# A minibinder against a euryarchaeal UspA domain

The starting design is a helical minibinder of 75 residues that rests mainly through its first and fourth helices on a UspA domain-containing protein from Euryarchaeota. All structures and binding outcomes here are computed predictions, not measurements.

Target sequence, possibly one domain of the full protein: MRLFNNILVAIDGSDAGERAFLRAVEEARVWDARLHIICVVETGLFSSLPADNTVELMYGVLGREGQESLDKAKLAAAAKGVSSSTHMKQGHAGSEIVALAEQERADLIVVGSHGKSKTDRILIGSVSTFVITHSRVTTMVVRS

Starting binder sequence: SKYKEKMELYLYIYMNKKLKKYNDDPEVQAAIDKNIDDAKERLKELSGGDEEEDAELAEMMKEMEGVQRAMAALQ

A model of the two together, with the target as the first chain:
């Protein structure tokens, strides 16, 4: 009996996201599971600043960098014998992760965490906390 | 709040500097330089009220993980 069949992992270019990805690949390999890899471009940035047209260019750059990360992740998973599908989304990261997990019938969500720091009070666990509180899917939070 | 606006300004400067790598058009380059200068001036206006907060924000923006955290917080 396979414990997991459809694994979803979120990547964001951070060290924590990389650790989460590597763990998800190993879980997919152990369980012979399909792996879904999501990258979310956060929208709504710069809401406190005057509007200008360079913000759209910024989203374009972030999208290209995110796609490059997804392409590299897919190749890295394939090198370990894990088949995967990649997903680029725009919006709120936690919401998009939960939505994709439901759409693809994921039975495990893998997300990164970050260690304690004086500067992390607002940012600590925002995506992982959102996923845990808004999804009934088993969620693995990968620590440093 | 001042904290959120400062974070947005640091991220905005970072992203404008990154945009310079992707566009050779002189008009776009000039607009980017103006955006950076304006954002730095606004940061000076907001700075000095809380030196510890300013140091924490500057430290956070030195690394990719800090940039990702700032983007998530701007939700």
């Amino acid at each position: 009996m396979r414990l997991f069949n459809n694994i979803l992992v979120a990547i964001d270019g951070s060290d924590a996201g990389e650790r989460a990805f590597l763990r998800a690949v190993e879980e997919a390999r152990v369980w012979d599971a399909r792996l879904h890899i999501i990258c979310v471009v956060e929208t709504g940035l710069f809401s406190s600043l005057p509007a200008d047209n360079t913000v759209e260019l910024m989203y374009g750059v972030l999208g290209r960098e995110g796609q490059e990360s997804l392409d590299k992740a897919k190749l890295a998973a394939a090198a370990k014998g894990v088949s995967s599908s990649t997903h680029m989304k725009q919006g709120h990261a936690g919401s998009e992760i939960v939505a994709l997990a439901e759409q693809e019938r994921a039975d495990l969500i893998v997300v990164g965490s970050h260690g304690k720091s004086k500067t992390d009070r607002i940012l600590i666990g925002s995506v992982s906390t959102f996923v845990i509180t808004h999804s009934r899917v088993t969620t693995m939070v990968v620590r440093s | 709040s001042k904290y959120k606006e400062k974070m947005e300004l640091y991220l905005y400067i970072y992203m404008n500097k990154k945009l310079k790598k992707y566009n050779d058009d002189p008009e776009v380059q000039a607009a980017i330089d103006k955006n950076i200068d304006d954002a730095k001036e606004r940061l000076k206006e907001l700075s000095g009220g809380d030196e510890e907060e300013d140091a924490e924000l500057a430290e956070m923006m030195k690394e990719m993980e800090g940039v990702q955290r700032a983007m998530a917080a701007l939700q």

On binder helix 1, Glu8, Leu11 and Tyr12 meet the target loop around Phe46, while Met15, Lys18, Leu19 and Tyr22 follow the target helix from Leu57 to Glu65. Helix 4 and the binder's tail reach target Asp12, Glu42, Leu45 and His92. Each variant is made from, and compared with, the best design so far, called the reference.

## 1. p.Tyr12Leu

With p.Tyr12Leu in helix 1, the modelled interface deteriorates sharply. The tyrosine lies among target Phe46, Leu49 and Met58 and hydrogen-bonds to Asp52. Leucine has less reach and no hydroxyl, so it probably cannot serve this partly oily, partly polar site. The variant cannot be placed reliably on the target and is dropped.

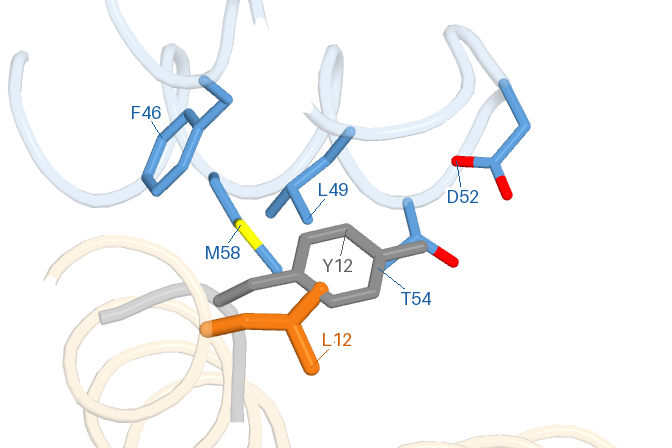
Binder p.Tyr12Leu, with the old side chain in gray, the new one in orange, and target Phe46, Leu49, Asp52, Thr54 and Met58 in blue. In every panel, a dashed line is a polar contact in that particular model; the text follows the consensus of the predictions, so the two can differ.

## 2. p.Met71Val + p.Gln75Thr

The pair p.Met71Val + p.Gln75Thr leaves predicted binding about the same. Met71 in helix 4 touches target Glu42, Leu45 and Leu62, and the binder's terminal Gln75 meets target Glu42 and His92. Neither shorter side chain keeps a stable contact. Binder Glu8 and Leu11 now reach target Leu45, which may compensate. The starting design remains the reference.

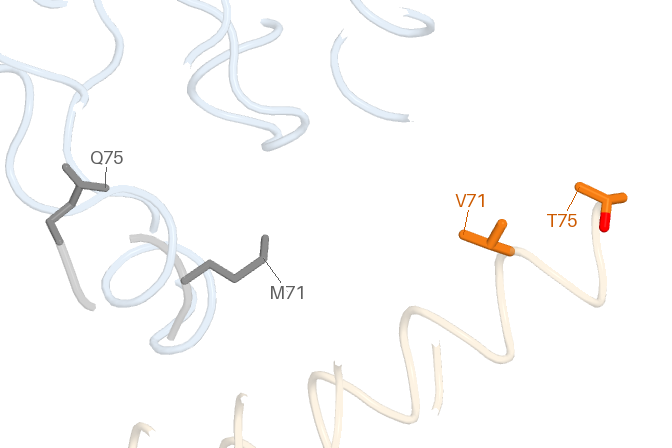
Binder p.Met71Val + p.Gln75Thr, with the old binder superimposed on the new pose.

## 3. p.Asn35Asp

In helix 2, p.Asn35Asp is predicted to impair binding severely. The asparagine hydrogen-bonds to target Thr54, whereas the aspartate variant has no dependable bound structure. The side chains are similar in shape, so the likely trouble is a new negative charge near target Asp52. The replacement is not kept.

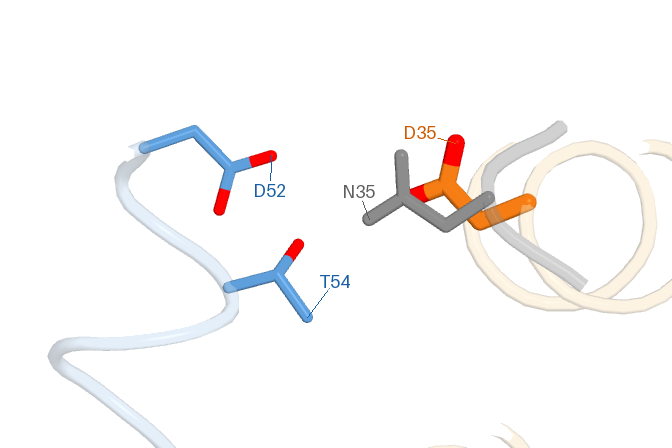
Binder p.Asn35Asp beside target Asp52 and Thr54.

## 4. p.Asn16Ser

With p.Asn16Ser in helix 1, the modelled interface improves, and this variant becomes the reference. Asparagine only grazes target Thr54 and Met58, and serine only Met58. Target Thr54 also changes its hydrogen-bond partner from binder Asn35 to binder Tyr12. The smaller side chain may give the neighbouring tyrosine room to settle.

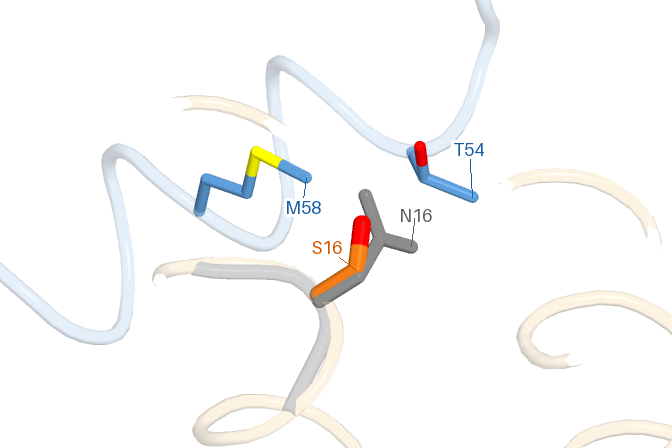
Binder p.Asn16Ser beside target Thr54 and Met58.

## 5. p.Tyr12Lys

The replacement p.Tyr12Lys is predicted to impair binding greatly and is discarded. In the reference, the tyrosine contacts target Phe46, Leu49, Val55 and Met58 and hydrogen-bonds to Asp52 and Thr54. Lysine could in principle pair with the aspartate, yet no credible complex emerges. Together with the leucine result, this suggests that the site needs a broad ring, perhaps with its hydroxyl.

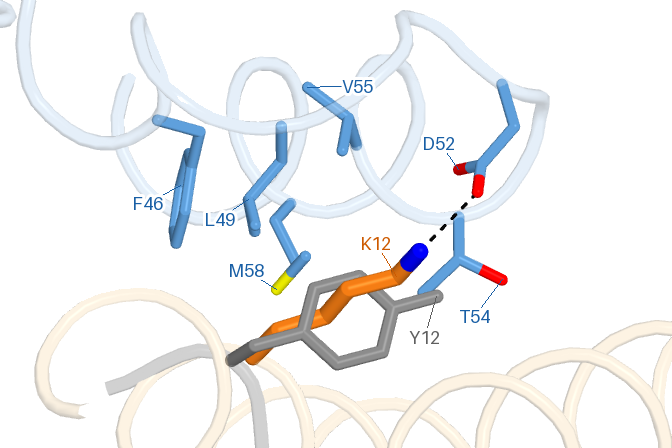
Binder p.Tyr12Lys among target Phe46, Leu49, Asp52, Thr54, Val55 and Met58.

## 6. p.Glu8Asn + p.Met60Ser

Under p.Glu8Asn + p.Met60Ser, the modelled interface deteriorates badly. Binder Glu8 hydrogen-bonds to the backbone and side chains of target Ser47 and Ser48, while Met60 in helix 3 leans on target Thr119. A shorter, neutral asparagine may fail to hold the serine loop, but the variant's placement is uncertain and the two effects cannot be separated. Neither replacement is kept.

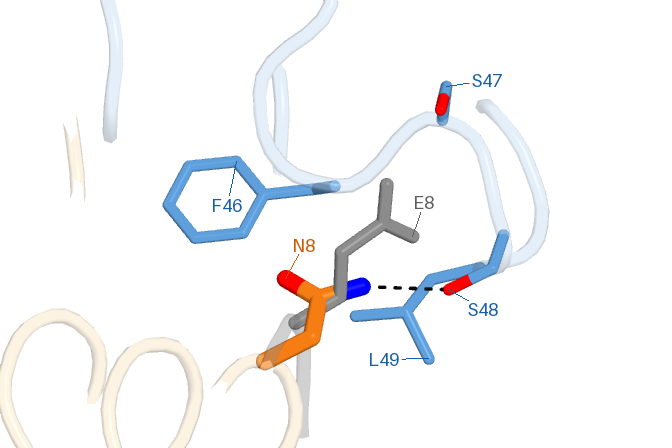
Binder p.Glu8Asn beside target Phe46, Ser47, Ser48 and Leu49.

## 7. p.Lys18Arg + p.Leu19Phe

Together, p.Lys18Arg + p.Leu19Phe in helix 1 are predicted to impair binding heavily, so the reference stands. Binder Lys18 lies over target Val61 and forms a salt bridge with target Glu65, and binder Leu19 meets target Leu57. The replacements preserve charge and hydrophobicity but add bulk. Crowding is plausible, though there is no trustworthy pose to show it or to single out either residue.

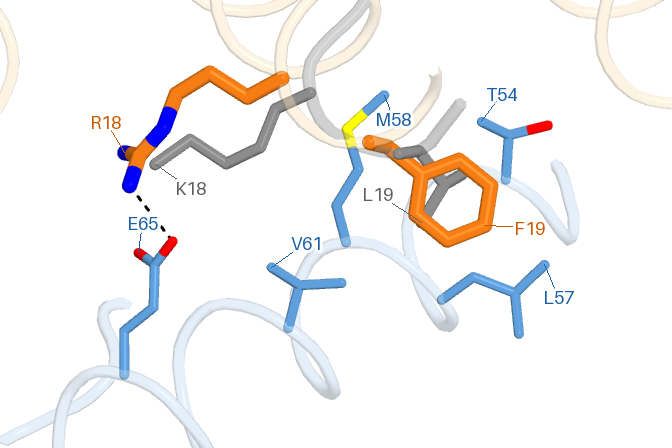
Binder p.Lys18Arg + p.Leu19Phe along target Thr54, Leu57, Met58, Val61 and Glu65.

## 8. p.Met64Lys

In helix 4, p.Met64Lys is predicted to improve binding greatly and is carried forward. Methionine brushes target Glu65, while lysine brushes target Gly13. Elsewhere, binder Asp50 gains a salt bridge to target Arg121, binder Glu56 hydrogen-bonds to target Ser117, and binder Glu52 takes over from Met60 against target Thr119. A positive charge may suit a region that includes target Asp12 and Asp15, but lysine's faint direct contact does not explain so large a gain.

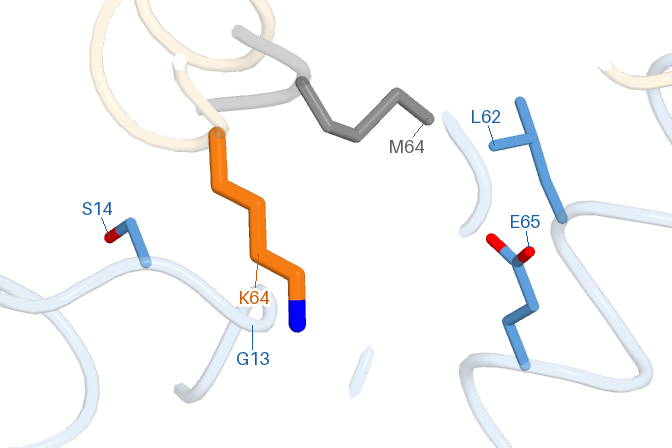
Binder p.Met64Lys with target Gly13, Ser14, Leu62 and Glu65.

## 9. p.Glu8Met

With p.Glu8Met, the modelled interface deteriorates steeply, and the reference is unchanged. Methionine still touches target Phe46 and Leu49 but loses glutamate's hydrogen bonds to Ser47 and Ser48. Binder Lys4, Glu5 and Leu9 also lose contacts with this loop. Similar length appears insufficient without a carboxylate to accept hydrogen bonds from the loop's backbone.

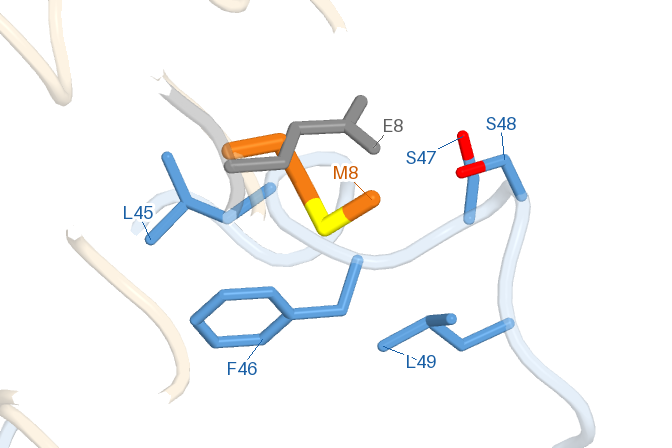
Binder p.Glu8Met against the target loop from Leu45 to Leu49.

## 10. p.Arg69Glu

The charge reversal p.Arg69Glu in helix 4 improves the modelled interface and gives a new reference. Arginine rests against target His114. Glutamate keeps that contact, reaches target Gly125, and hydrogen-bonds to the backbone and side chain of Ser126. The recently gained contacts of binder Asp50, Glu52 and Glu56 disappear, so a hydrogen-bond acceptor here seems to outweigh them.

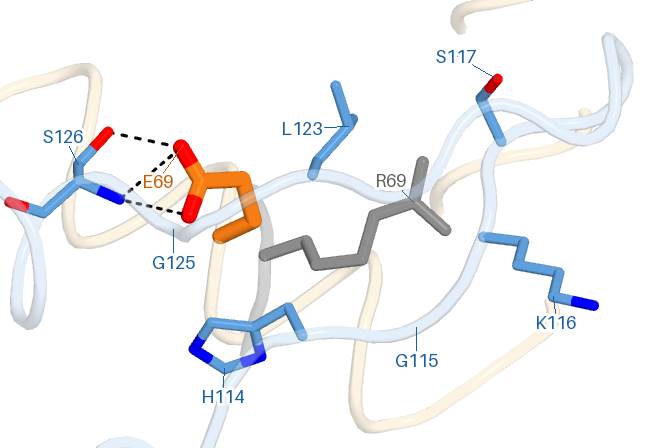
Binder p.Arg69Glu with nearby target residues, including His114, Gly125 and Ser126.

## 11. p.Glu5Lys

After the charge reversal p.Glu5Lys in helix 1, predicted binding is essentially unchanged. Glutamate sits against target Ser48, which lysine only skims. Binder Lys4 loses its hydrogen bond to target Ser47, while binder Glu8 gains one to the backbone of target Phe46. This peripheral position appears to tolerate either charge, and the reference keeps glutamate.

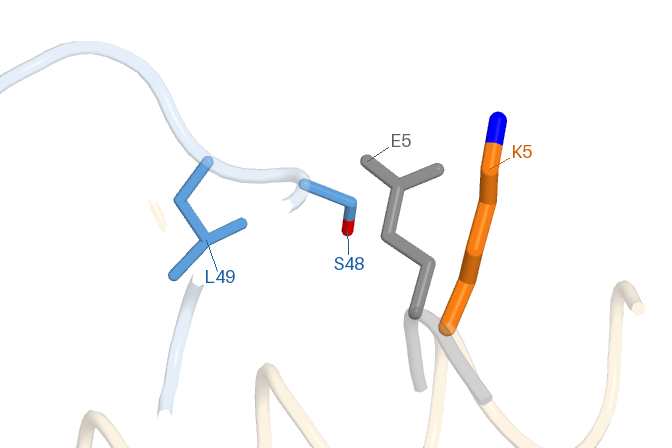
Binder p.Glu5Lys beside target Ser48 and Leu49.

## 12. p.Ile32Ser + p.Asn35Gly

In helix 2, p.Ile32Ser + p.Asn35Gly are predicted to improve binding, and both enter the reference. Isoleucine has no lasting target contact, and serine just reaches target Thr54. Glycine gives up asparagine's light touch on target Asp52 and Thr54. Hydrophobic contacts form between binder Val28 and target Leu57, and between binder Leu74 and target Leu45. Smaller side chains may let helix 2 approach more closely, although neither replacement can be credited alone.

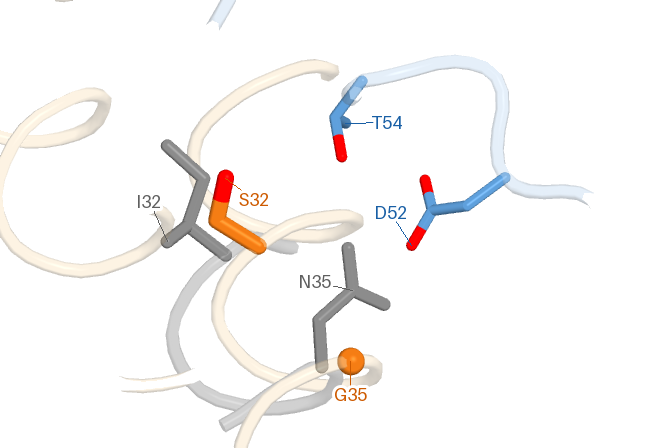
Binder p.Ile32Ser + p.Asn35Gly near target Asp52 and Thr54.

## 13. p.Leu19Ile + p.Gln75Leu

With p.Leu19Ile + p.Gln75Leu, the modelled interface deteriorates severely, and both are dropped. In the reference, binder Gln75 hydrogen-bonds to the backbone of target Thr43, Gly91 and Ala93. The leucine side chain cannot do this and lies against target Glu42 and Leu45. At binder position 19, isoleucine keeps target Leu57 but trades Thr54 for Met58. The binder shifts, and its Tyr22 loses a hydrogen bond to target Glu65. Lost polar anchoring, altered branching or both could be responsible.

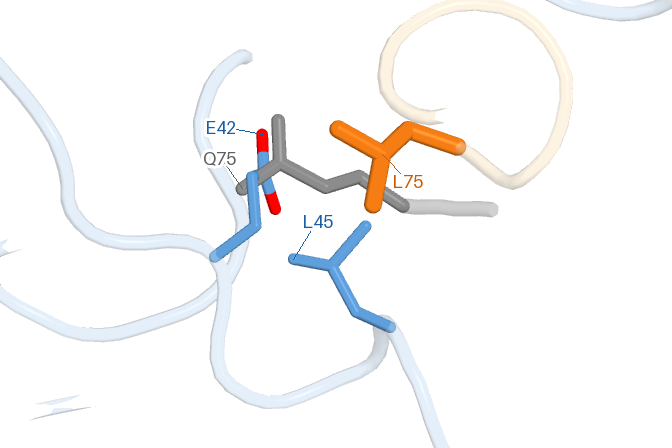
Binder p.Gln75Leu beside target Glu42 and Leu45, with the old binder superimposed on the new pose.

## 14. p.Leu11Asn

In helix 1, p.Leu11Asn is predicted to impair binding strongly and is not retained. Leucine covers target Leu45 and Phe46, whereas asparagine scarcely reaches Phe46. The binder moves, and its Lys64 and Glu65 lose their contacts with target Ser14 and Ala16, respectively. A polar amide is probably a poor partner for this hydrophobic patch.

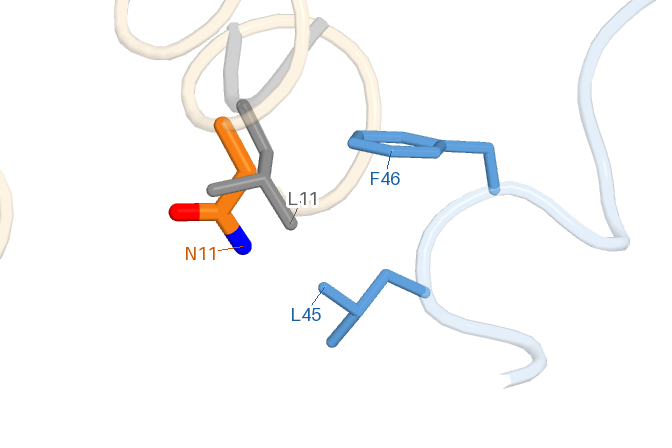
Binder p.Leu11Asn facing target Leu45 and Phe46.

## 15. p.Lys4Leu

With p.Lys4Leu near the start of helix 1, the modelled interface neither improves nor deteriorates appreciably. Lysine hydrogen-bonds to target Ser47, while leucine finds no consistent partner. That bond seems dispensable, perhaps because binder Glu8 and Met15 make new contacts with target Phe46. The reference keeps lysine.

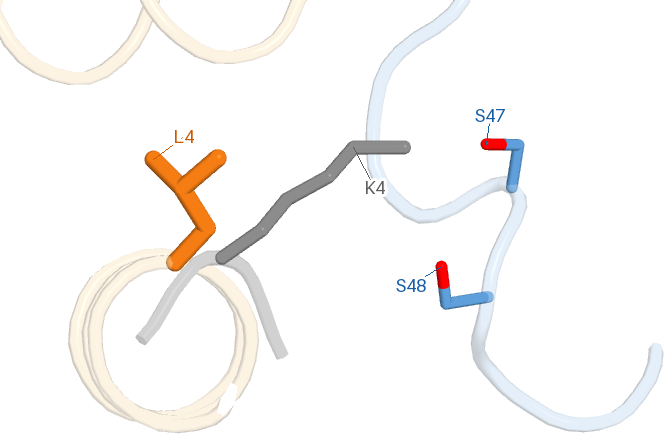
Binder p.Lys4Leu near target Ser47 and Ser48.

## 16. p.Leu11His

The replacement p.Leu11His makes the modelled interface deteriorate greatly and is set aside. Histidine keeps leucine's contact with target Phe46 but not with Leu45. As with asparagine, the binder is displaced and helix 4 loses contacts with target Ser14 and Ala16. Both results point to a need for a nonpolar side chain that fits this patch.

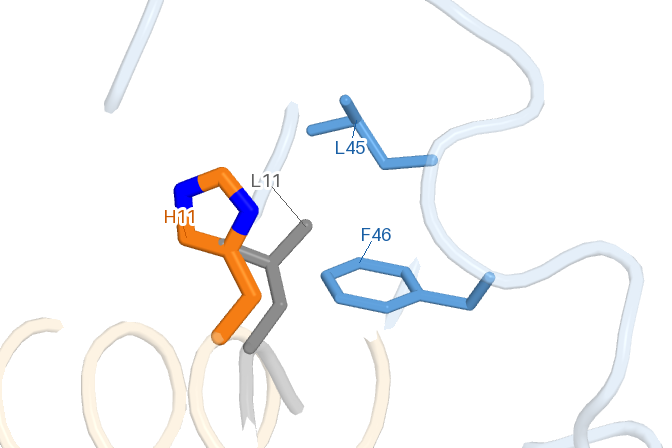
Binder p.Leu11His facing target Leu45 and Phe46.

## 17. p.Lys4Leu + p.Glu8Val

Combining p.Lys4Leu + p.Glu8Val is predicted to impair binding sharply, leaving the reference in place. Binder position 4 again loses its bond to target Ser47. Valine touches only target Leu49, giving up glutamate's contact with Phe46 and its hydrogen bonds to Ser47 and Ser48. Since p.Lys4Leu alone is about neutral against the same reference, the short, nonpolar valine is the likely cause.

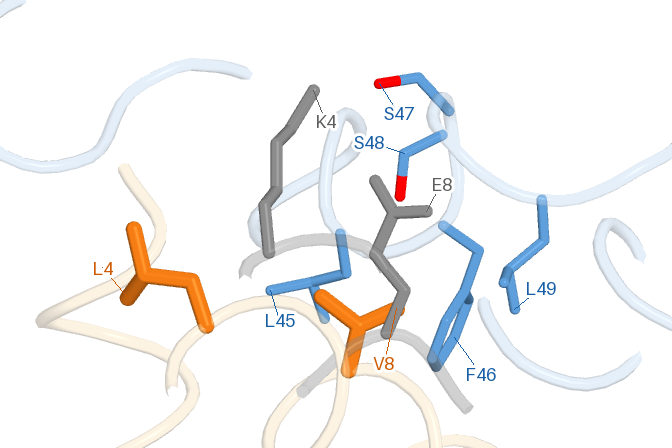
Binder p.Lys4Leu + p.Glu8Val along the target loop from Leu45 to Leu49.

## The resulting design and what the target wants

The best design overall is variant 12, which carries p.Asn16Ser + p.Ile32Ser + p.Asn35Gly + p.Met64Lys + p.Arg69Glu. Its interface is modelled with confidence, and its predicted binding is far better than that of the starting design.

Final binder sequence: SKYKEKMELYLYIYMSKKLKKYNDDPEVQAASDKGIDDAKERLKELSGGDEEEDAELAEMMKEKEGVQEAMAALQ

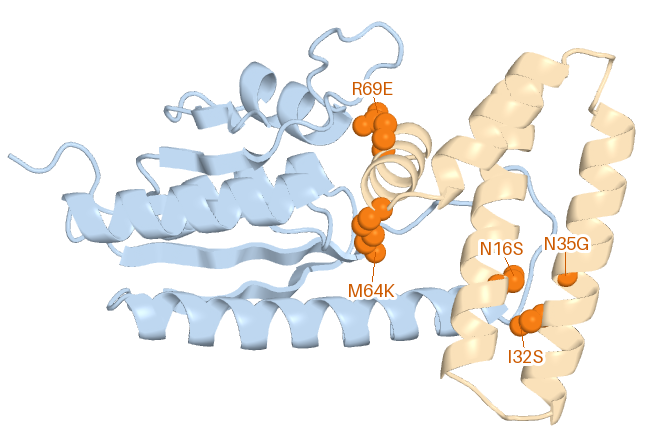
The whole final complex, with the target in pale blue, the binder in pale orange and the side chains that differ from the start as orange spheres.

The predictions favor an interface built on binder helix 1. It uses glutamate at position 8 to hydrogen-bond with target Ser47 and Ser48, leucine at 11 to cover target Leu45 and Phe46, and tyrosine at 12 to lie among target Phe46, Leu49 and Met58 while bonding to Asp52. Binder Lys18, Leu19 and Gln75 also seem worth keeping, for a salt bridge, a hydrophobic contact and backbone hydrogen bonds respectively. That evidence comes only from paired replacements, and one pair with threonine at 75 is tolerated.

Around this core, the predictions favor lysine at binder position 64, glutamate at 69 facing target Ser126, a small serine at 16, and small residues at 32 and 35 taken together. Binder positions 4 and 5 tolerate the replacements tried. The changes predicted to be worth avoiding are removing the carboxylate at 8, putting a polar residue at 11, giving up the ring at 12, placing an acid at 35, and enlarging 18 and 19 together.